A proline-rich loop gives a binder few side chains to hydrogen bond with, and the site on glycoprotein 24A from Dictyostelium discoideum set such a loop beside strands of mixed polarity and an acidic patch. A 90-residue minibinder faced all three. The structures and binding effects below came from computation, not experiment.

Target sequence: MVDLKITLVNEDGESTISGKGHPLPAPLIFPPIYIFRFTQYQTEGKLWDKNEFQIKSGKIEFDGEEYDIPESKGTWSKDDEENAIDVNLHLFRPPEKFFPKN

Starting binder: GKKYLFADIVFMIKFKETDDYGEVVIDAKVKSEEEIKEIIKKYAEKLKDIILNEASEVYLYIFLSEDENFNDIPKIKYFSKKRLKKKFLN

Predicted complex (target, then binder):
């Protein structure tokens, strides 16, 4: 079952991660970082070969909603203890519809 | 060496009664990740009653950089409530 899909475009083309995942609550820190945790996932594309990446454009699909990712930066990391992946996006325009408001 | 690490340590707590989030943010300048672990233990112990009894959800974030102004892309570590308890309140 696919709950979360992130599509990212960079100089190497289009890359995706999709599966069972959710956004984590966004901490009030600067610069802003938005974290998407995947507990079951499939990846495609070359972007995932590096832990840090530039993003030309992209899209987040979660819970029937979409957010177009502007030009930005990101990282990903693997959590071996919980068998999960976190995708971290540095967005100055928050994807507010995915995150609880405080 | 004499190189410093700069950390933002964030406890983000969702309260059972209100469904609101509270945050505790600690900015730290340290010489090692072990010092960060000790800071986290200190604050986790201070927050222990809230974490165990008042929180429906707890999130621990660690944002780590060698740049004081976080002009680089920081290393990010995340601990769920379960893992926070195991590693820092045990």
């Amino acid at each position: 079952m696919v709950d979360l899909k992130i599509t990212l475009v960079n100089e190497d083309g289009e890359s995706t991660i999709s599966g069972k995942g959710h956004p984590l609550p966004a901490p009030l820190i600067f610069p802003p970082i938005y974290i998407f945790r995947f507990t079951q996932y499939q990846t495609e594309g070359k972007l995932w070969d590096k832990n840090e990446f530039q993003i030309k454009s992209g899209k987040i699909e979660f819970d029937g909603e979409e957010y177009d990712i502007p030009e930005s930066k990101g990282t990903w990391s693997k959590d071996d203890e919980e068998n999960a992946i976190d995708v971290n996006l540095h967005l100055f325009r928050p994807p507010e519809k995915f995150f609880p408001k405080n | 060496g004499k190189k410093y690490l700069f950390a933002d340590i964030v406890f983000m707590i969702k309260f059972k009664e209100t469904d609101d989030y509270g945050e505790v943010v600690i900015d730290a300048k340290v010489k090692s990740e072990e010092e960060i672990k000790e800071i986290i233990k200190k604050y986790a112990e201070k927050l222990k009653d809230i974490i165990l009894n008042e929180a429906s959800e707890v999130y621990l974030y660690i944002f780590l950089s060698e740049d004081e102004n976080f002009n680089d892309i920081p290393k990010i570590k995340y601990f769920s409530k379960k893992r926070l308890k195991k590693k820092f309140l045990n």

The first candidate changed binder glutamate 23 to glutamine. This second-strand glutamate lay against target Pro27 and Leu28, hydrogen bonding to the latter's backbone. After the change, the binder was predicted to hold on about as tightly as the start, which remained the running best. Glutamine kept that bond and added one to target Ala26, suggesting the charge was dispensable.

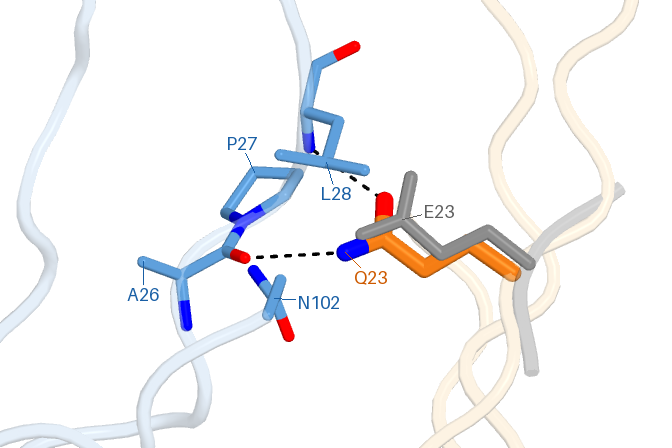
Glutamate 23 (gray, old) to glutamine (orange, new), with target Ala26, Pro27, Leu28 and Asn102 in blue. Here and below, any dashes link polar atoms that lie close in one sampled model; the discussion ignores those that don't recur across predictions.

Next came tyrosine 59 to histidine, where the binder's third strand met target Pro25. Against the running best, it likely won on predicted binding and was kept. Histidine touched the same proline, so the contacts left the gain unexplained.

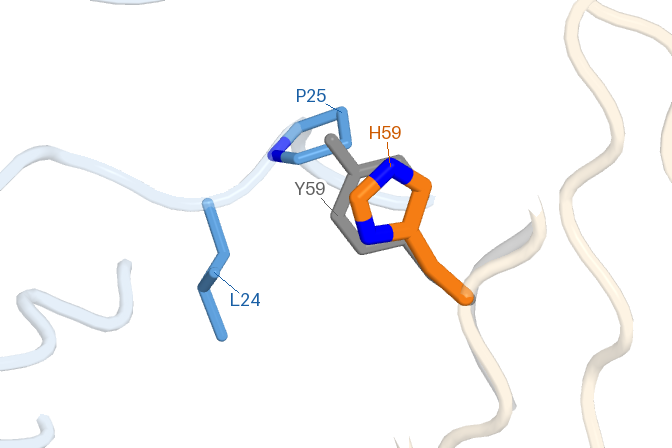
Tyrosine 59 to histidine, with target Leu24 and Pro25.

One candidate combined methionine 12 to leucine, glutamate 23 to glutamine, lysine 29 to glutamate and lysine 75 to phenylalanine. The methionine had covered target Pro25 through Pro27, the glutamate target Pro27 and Leu28; neither lysine had a steady partner. Once these were introduced, the modelled interaction strengthened slightly, and all were carried forward. Leucine touched only target Pro25, glutamine retained the backbone bond, and the others made no steady contact. No single change could be credited.

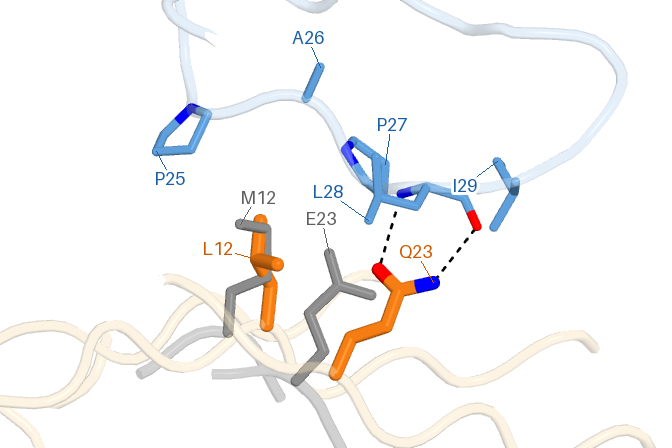
Glutamate 23 to glutamine and methionine 12 to leucine, with target Pro25 through Ile29.

Aspartate 20 to histidine altered a second-strand residue that grazed target Asn102. All told, the variant was predicted to bind slightly more weakly. Histidine found no lasting partner, though so faint an original contact explained little.

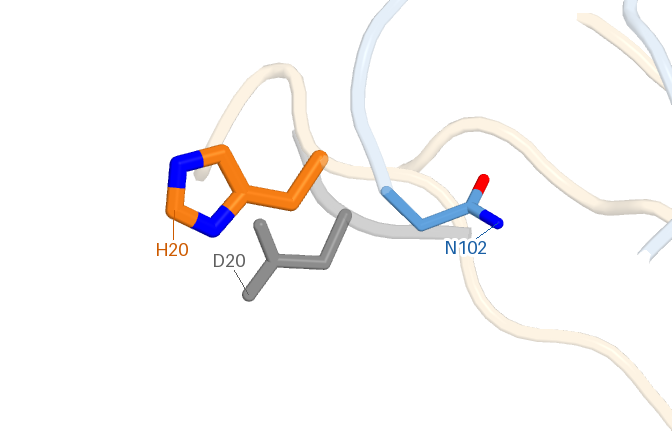
Aspartate 20 to histidine, with target Asn102.

Proline 74 to serine replaced a fourth-strand ring resting on target His90. Afterward, the modelled binder held on about as tightly as the running best. Serine made no steady contact, so the ring's packing seemed expendable.

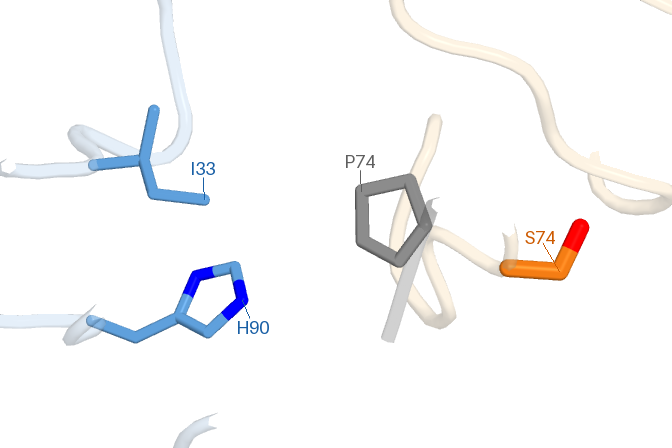
Proline 74 to serine, with target Ile33 and His90.

On the same strand, isoleucine 76 to threonine changed a side chain touching target Ile33 and Asn88. It likely tied the running best on computed binding. Threonine kept only the asparagine contact, suggesting little need for a large hydrophobic group.

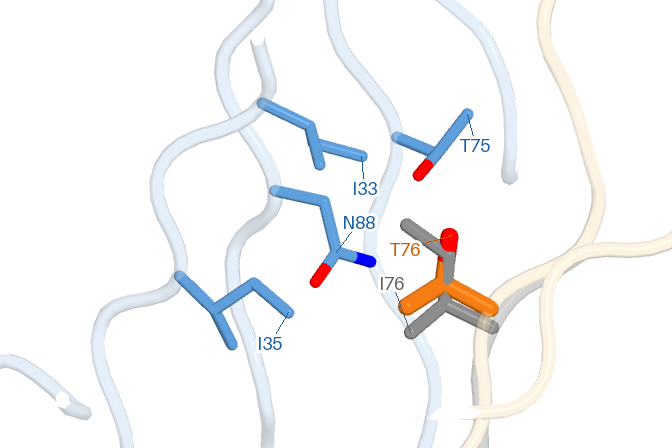
Isoleucine 76 to threonine, with target Ile33, Ile35, Thr75 and Asn88.

Tyrosine 43 to threonine, aspartate 72 to asparagine, lysine 82 to glutamate and arginine 83 to phenylalanine came together. Only the arginine, on the second helix, had steady contacts, including salt bridges to target Glu81 and Glu82. With these introduced, the predicted interaction weakened. Phenylalanine lay against both glutamates but could not pair with their charges, a plausible cause that this group did not isolate.

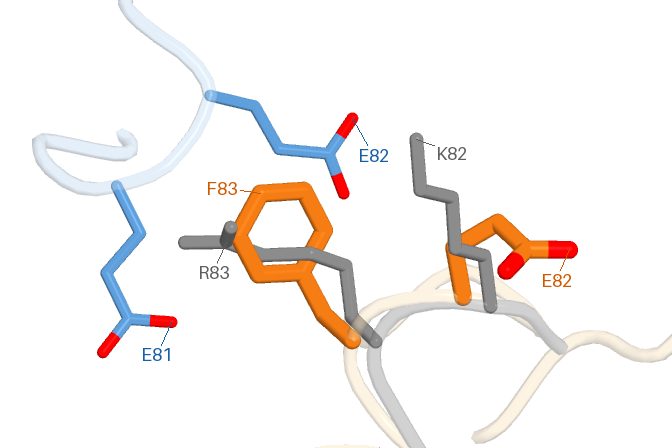
Arginine 83 to phenylalanine and lysine 82 to glutamate, with target Glu81 and Glu82.

Phenylalanine 63 to tyrosine added a hydroxyl to a third-strand ring contacting target Pro27, Ile29 and Ile33. Overall, the variant was predicted to bind no differently. Tyrosine kept both isoleucines while binder Val10 and Leu12 picked up the proline, perhaps compensating.

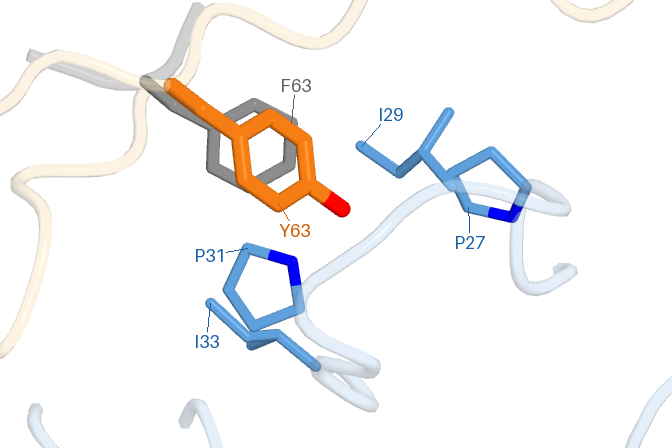
Phenylalanine 63 to tyrosine, with target Pro27, Ile29, Pro31 and Ile33.

Glutamate 33 to phenylalanine changed a first-helix position without steady target contact. After it, the binder was expected to hold on more loosely than the running best. Phenylalanine found no partner either, but binder Tyr61 lost target Leu24 and binder Tyr78 lost target Arg37, so the effect may have been indirect.

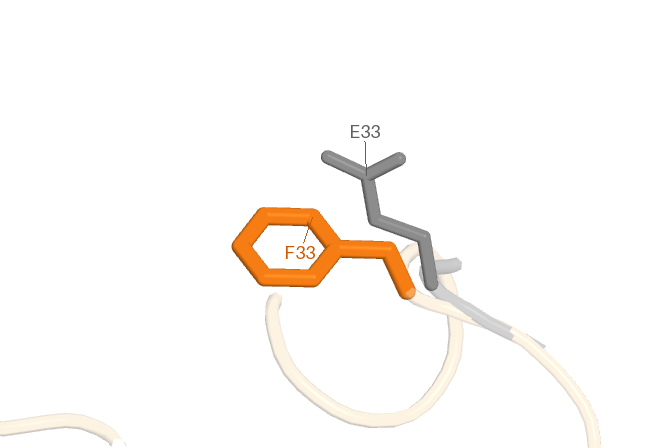
Glutamate 33 to phenylalanine, with no target residue close enough to draw.

Another candidate joined asparagine 71 to tryptophan, serine 80 to aspartate, arginine 83 to lysine and lysine 87 to alanine. The asparagine had brushed target Lys73 and the serine target Glu82; both basic residues paired with target Glu81, the arginine also with Glu82. Against the running best, the set likely lost on predicted binding. Tryptophan reached target Phe30 and the new lysine bridged to target Asp79, but alanine touched nothing and aspartate sat near target Glu82. Poorer charge matching was a reasonable suspect, though no one change could be blamed.

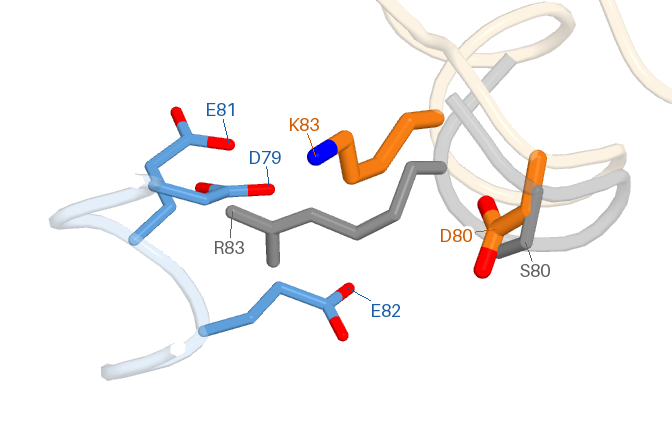
Arginine 83 to lysine and serine 80 to aspartate, with target Asp79, Glu81 and Glu82.

Tyrosine 78 to leucine replaced a fourth-strand ring lying against target Leu24 and Arg37. Once it was in, the computed interaction weakened slightly. Leucine met target Ile35 and Asp86 instead, probably lacking the ring's reach.

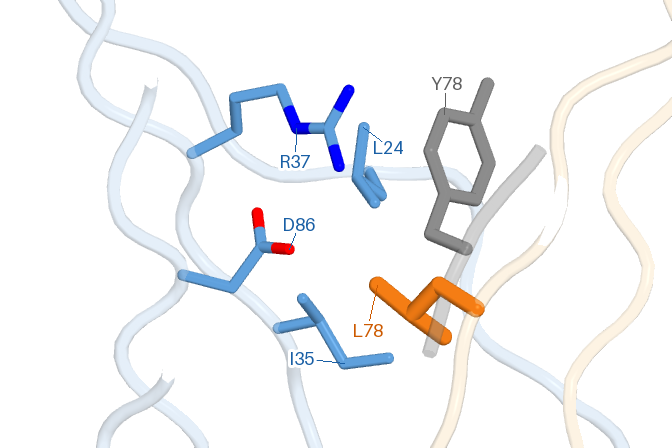
Tyrosine 78 to leucine, with target Leu24, Ile35, Arg37 and Asp86.

Proline 74 to asparagine revisited the residue resting on target His90. All told, this variant was predicted to bind more strongly, and it became the running best. Asparagine only skimmed target Glu52, but binder Asp72 gained a salt bridge to target Lys73. Since serine had tied, removing proline seemed insufficient; asparagine may have positioned the adjoining loop better.

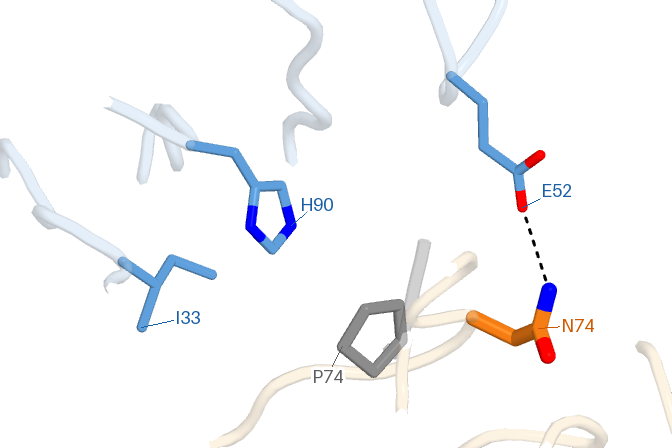
Proline 74 to asparagine, with target Ile33, Glu52 and His90.

Glutamine 23 to glutamate, glutamate 38 to lysine, asparagine 71 to serine and isoleucine 76 to valine followed. The old residues had contacted, respectively, target Leu28, nothing steadily, target Lys73 and target Asn88. Afterward, the modelled binder held on more loosely. Glutamate and valine kept their partners, but serine dropped the backbone bond to target Lys73, and binder Arg83 lost bridges to target Asp79 and Glu82. Either loss might have contributed.

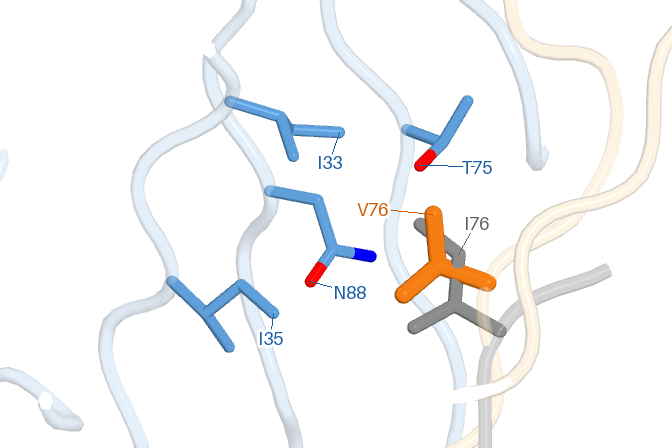
Isoleucine 76 to valine, with target Ile33, Ile35, Thr75 and Asn88.

Arginine 83 to phenylalanine then appeared alone, replacing the partner of target Asp79, Glu81 and Glu82. It likely lost to the running best on computed binding. The ring still touched both glutamates, implying that the salt bridges mattered beyond mere contact, even with target Arg37 nearby.

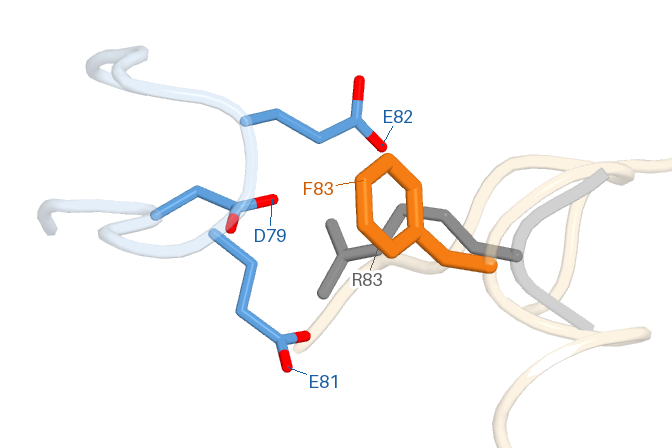
Arginine 83 to phenylalanine, with target Asp79, Glu81 and Glu82.

Isoleucine 73 to asparagine changed a loop residue leaning on target His90. With it introduced, the predicted interaction persisted about unaltered. Asparagine only brushed target Pro31, Ile33 and His90, so close packing here appeared optional.

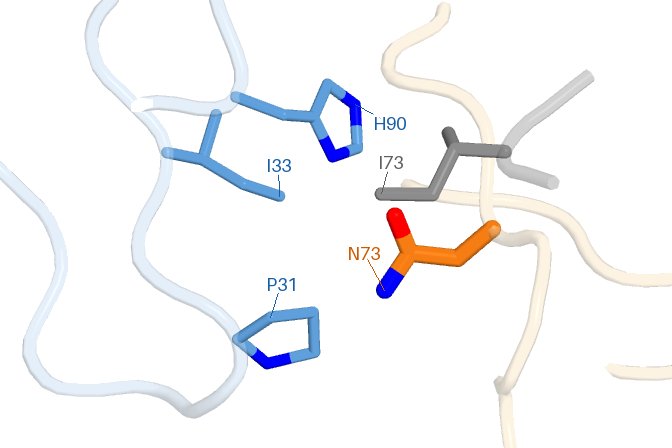
Isoleucine 73 to asparagine, with target Pro31, Ile33 and His90.

Histidine 59 to tyrosine restored the starting residue at the contact with target Pro25. Overall, the variant was predicted to bind more weakly. Tyrosine touched that proline too, while binder Arg83 lost target Glu81. Swaps in both directions thus favored histidine, possibly for its smaller ring.

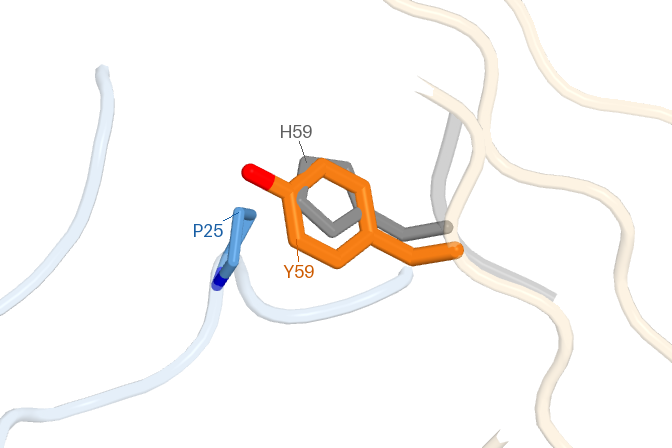
Histidine 59 to tyrosine, with target Pro25.

Glutamine 23 to isoleucine replaced the amide bonded to the backbone of target Leu28. After this change, the binder was predicted to hold on more loosely. Isoleucine made no steady contact, and the binder shifted, bringing its Ile13 and Phe15 onto the target loop. The hydrogen bond, which glutamate and glutamine both made, probably helped set the alignment.

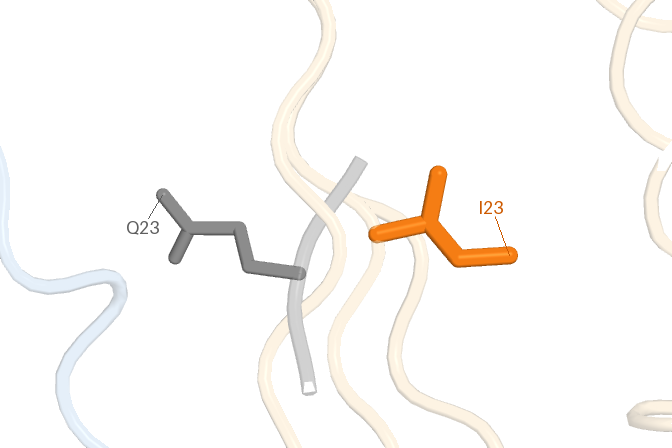
Glutamine 23 to isoleucine, with the old binder overlaid on the new pose and no target residue close enough to draw.

Isoleucine 76 to valine, now alone, shortened the side chain touching target Asn88. Against the running best, it likely tied on predicted binding. Valine merely grazed target Ser77, which, like the threonine result, suggested a tolerant position.

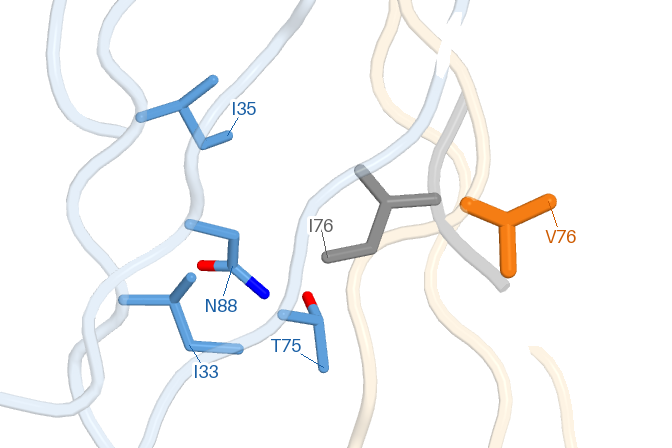
Isoleucine 76 to valine, with target Ile33, Ile35, Thr75 and Asn88.

Lysine 82 to glutamate reversed a charge on the binder's second helix that had no steady target partner. Once it was introduced, the modelled interaction strengthened, and the change was kept. Glutamate made no steady contact either, leaving the gain unexplained. The same change had belonged to a losing group, a reminder that a group's outcome need not apply to each member.

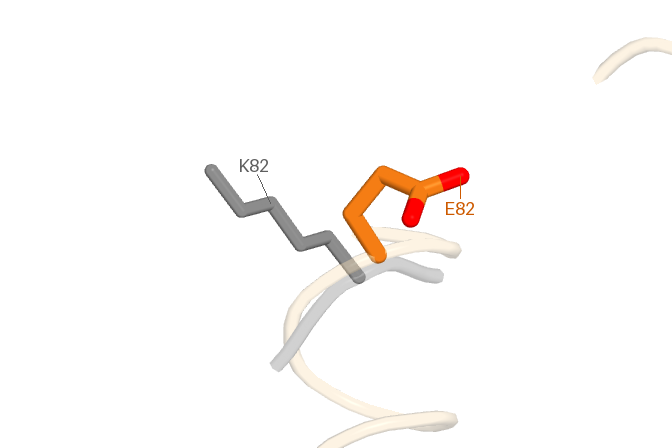
Lysine 82 to glutamate, with no target residue close enough to draw.

That candidate was the overall best, with far better predicted binding than the start and a moderately confident modelled interface. It carried Leu12, Gln23, Glu29, His59, Asn74, Phe75 and Glu82.

Final binder: GKKYLFADIVFLIKFKETDDYGQVVIDAEVKSEEEIKEIIKKYAEKLKDIILNEASEVHLYIFLSEDENFNDINFIKYFSKERLKKKFLN

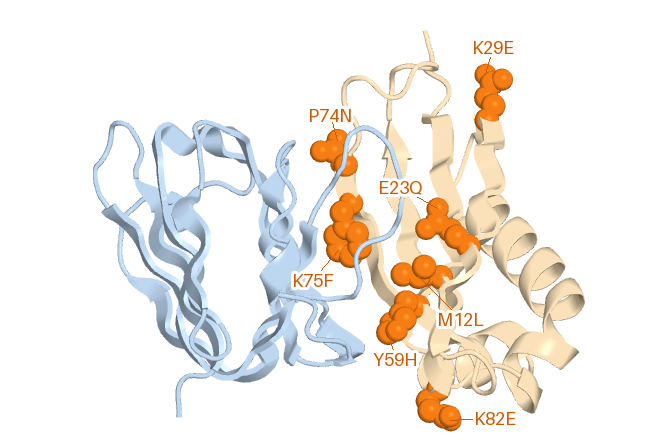
The final complex, target pale blue and binder pale orange, with side chains that differ from the start as orange spheres.

For the target's proline-rich loop, the predictions favored a side chain at binder position 23 that could hydrogen bond to the backbone, and histidine over tyrosine at 59. Binder aromatics Tyr61, Phe63, Phe75 and Tyr78 covered target Leu24, Pro27, Ile29, Ile33 and Ile35, although only 63 and 78 were varied alone. The acidic patch was met by binder Arg83 and Lys87, with firmer evidence for the arginine. Binder Asn74 and Glu82 were favored despite little direct contact, while 73 and 76 tolerated smaller or polar residues.

The predictions argued against isoleucine at binder position 23, phenylalanine at 33 and loss of the positive charge at 83, and more mildly against leucine at 78 and histidine at 20.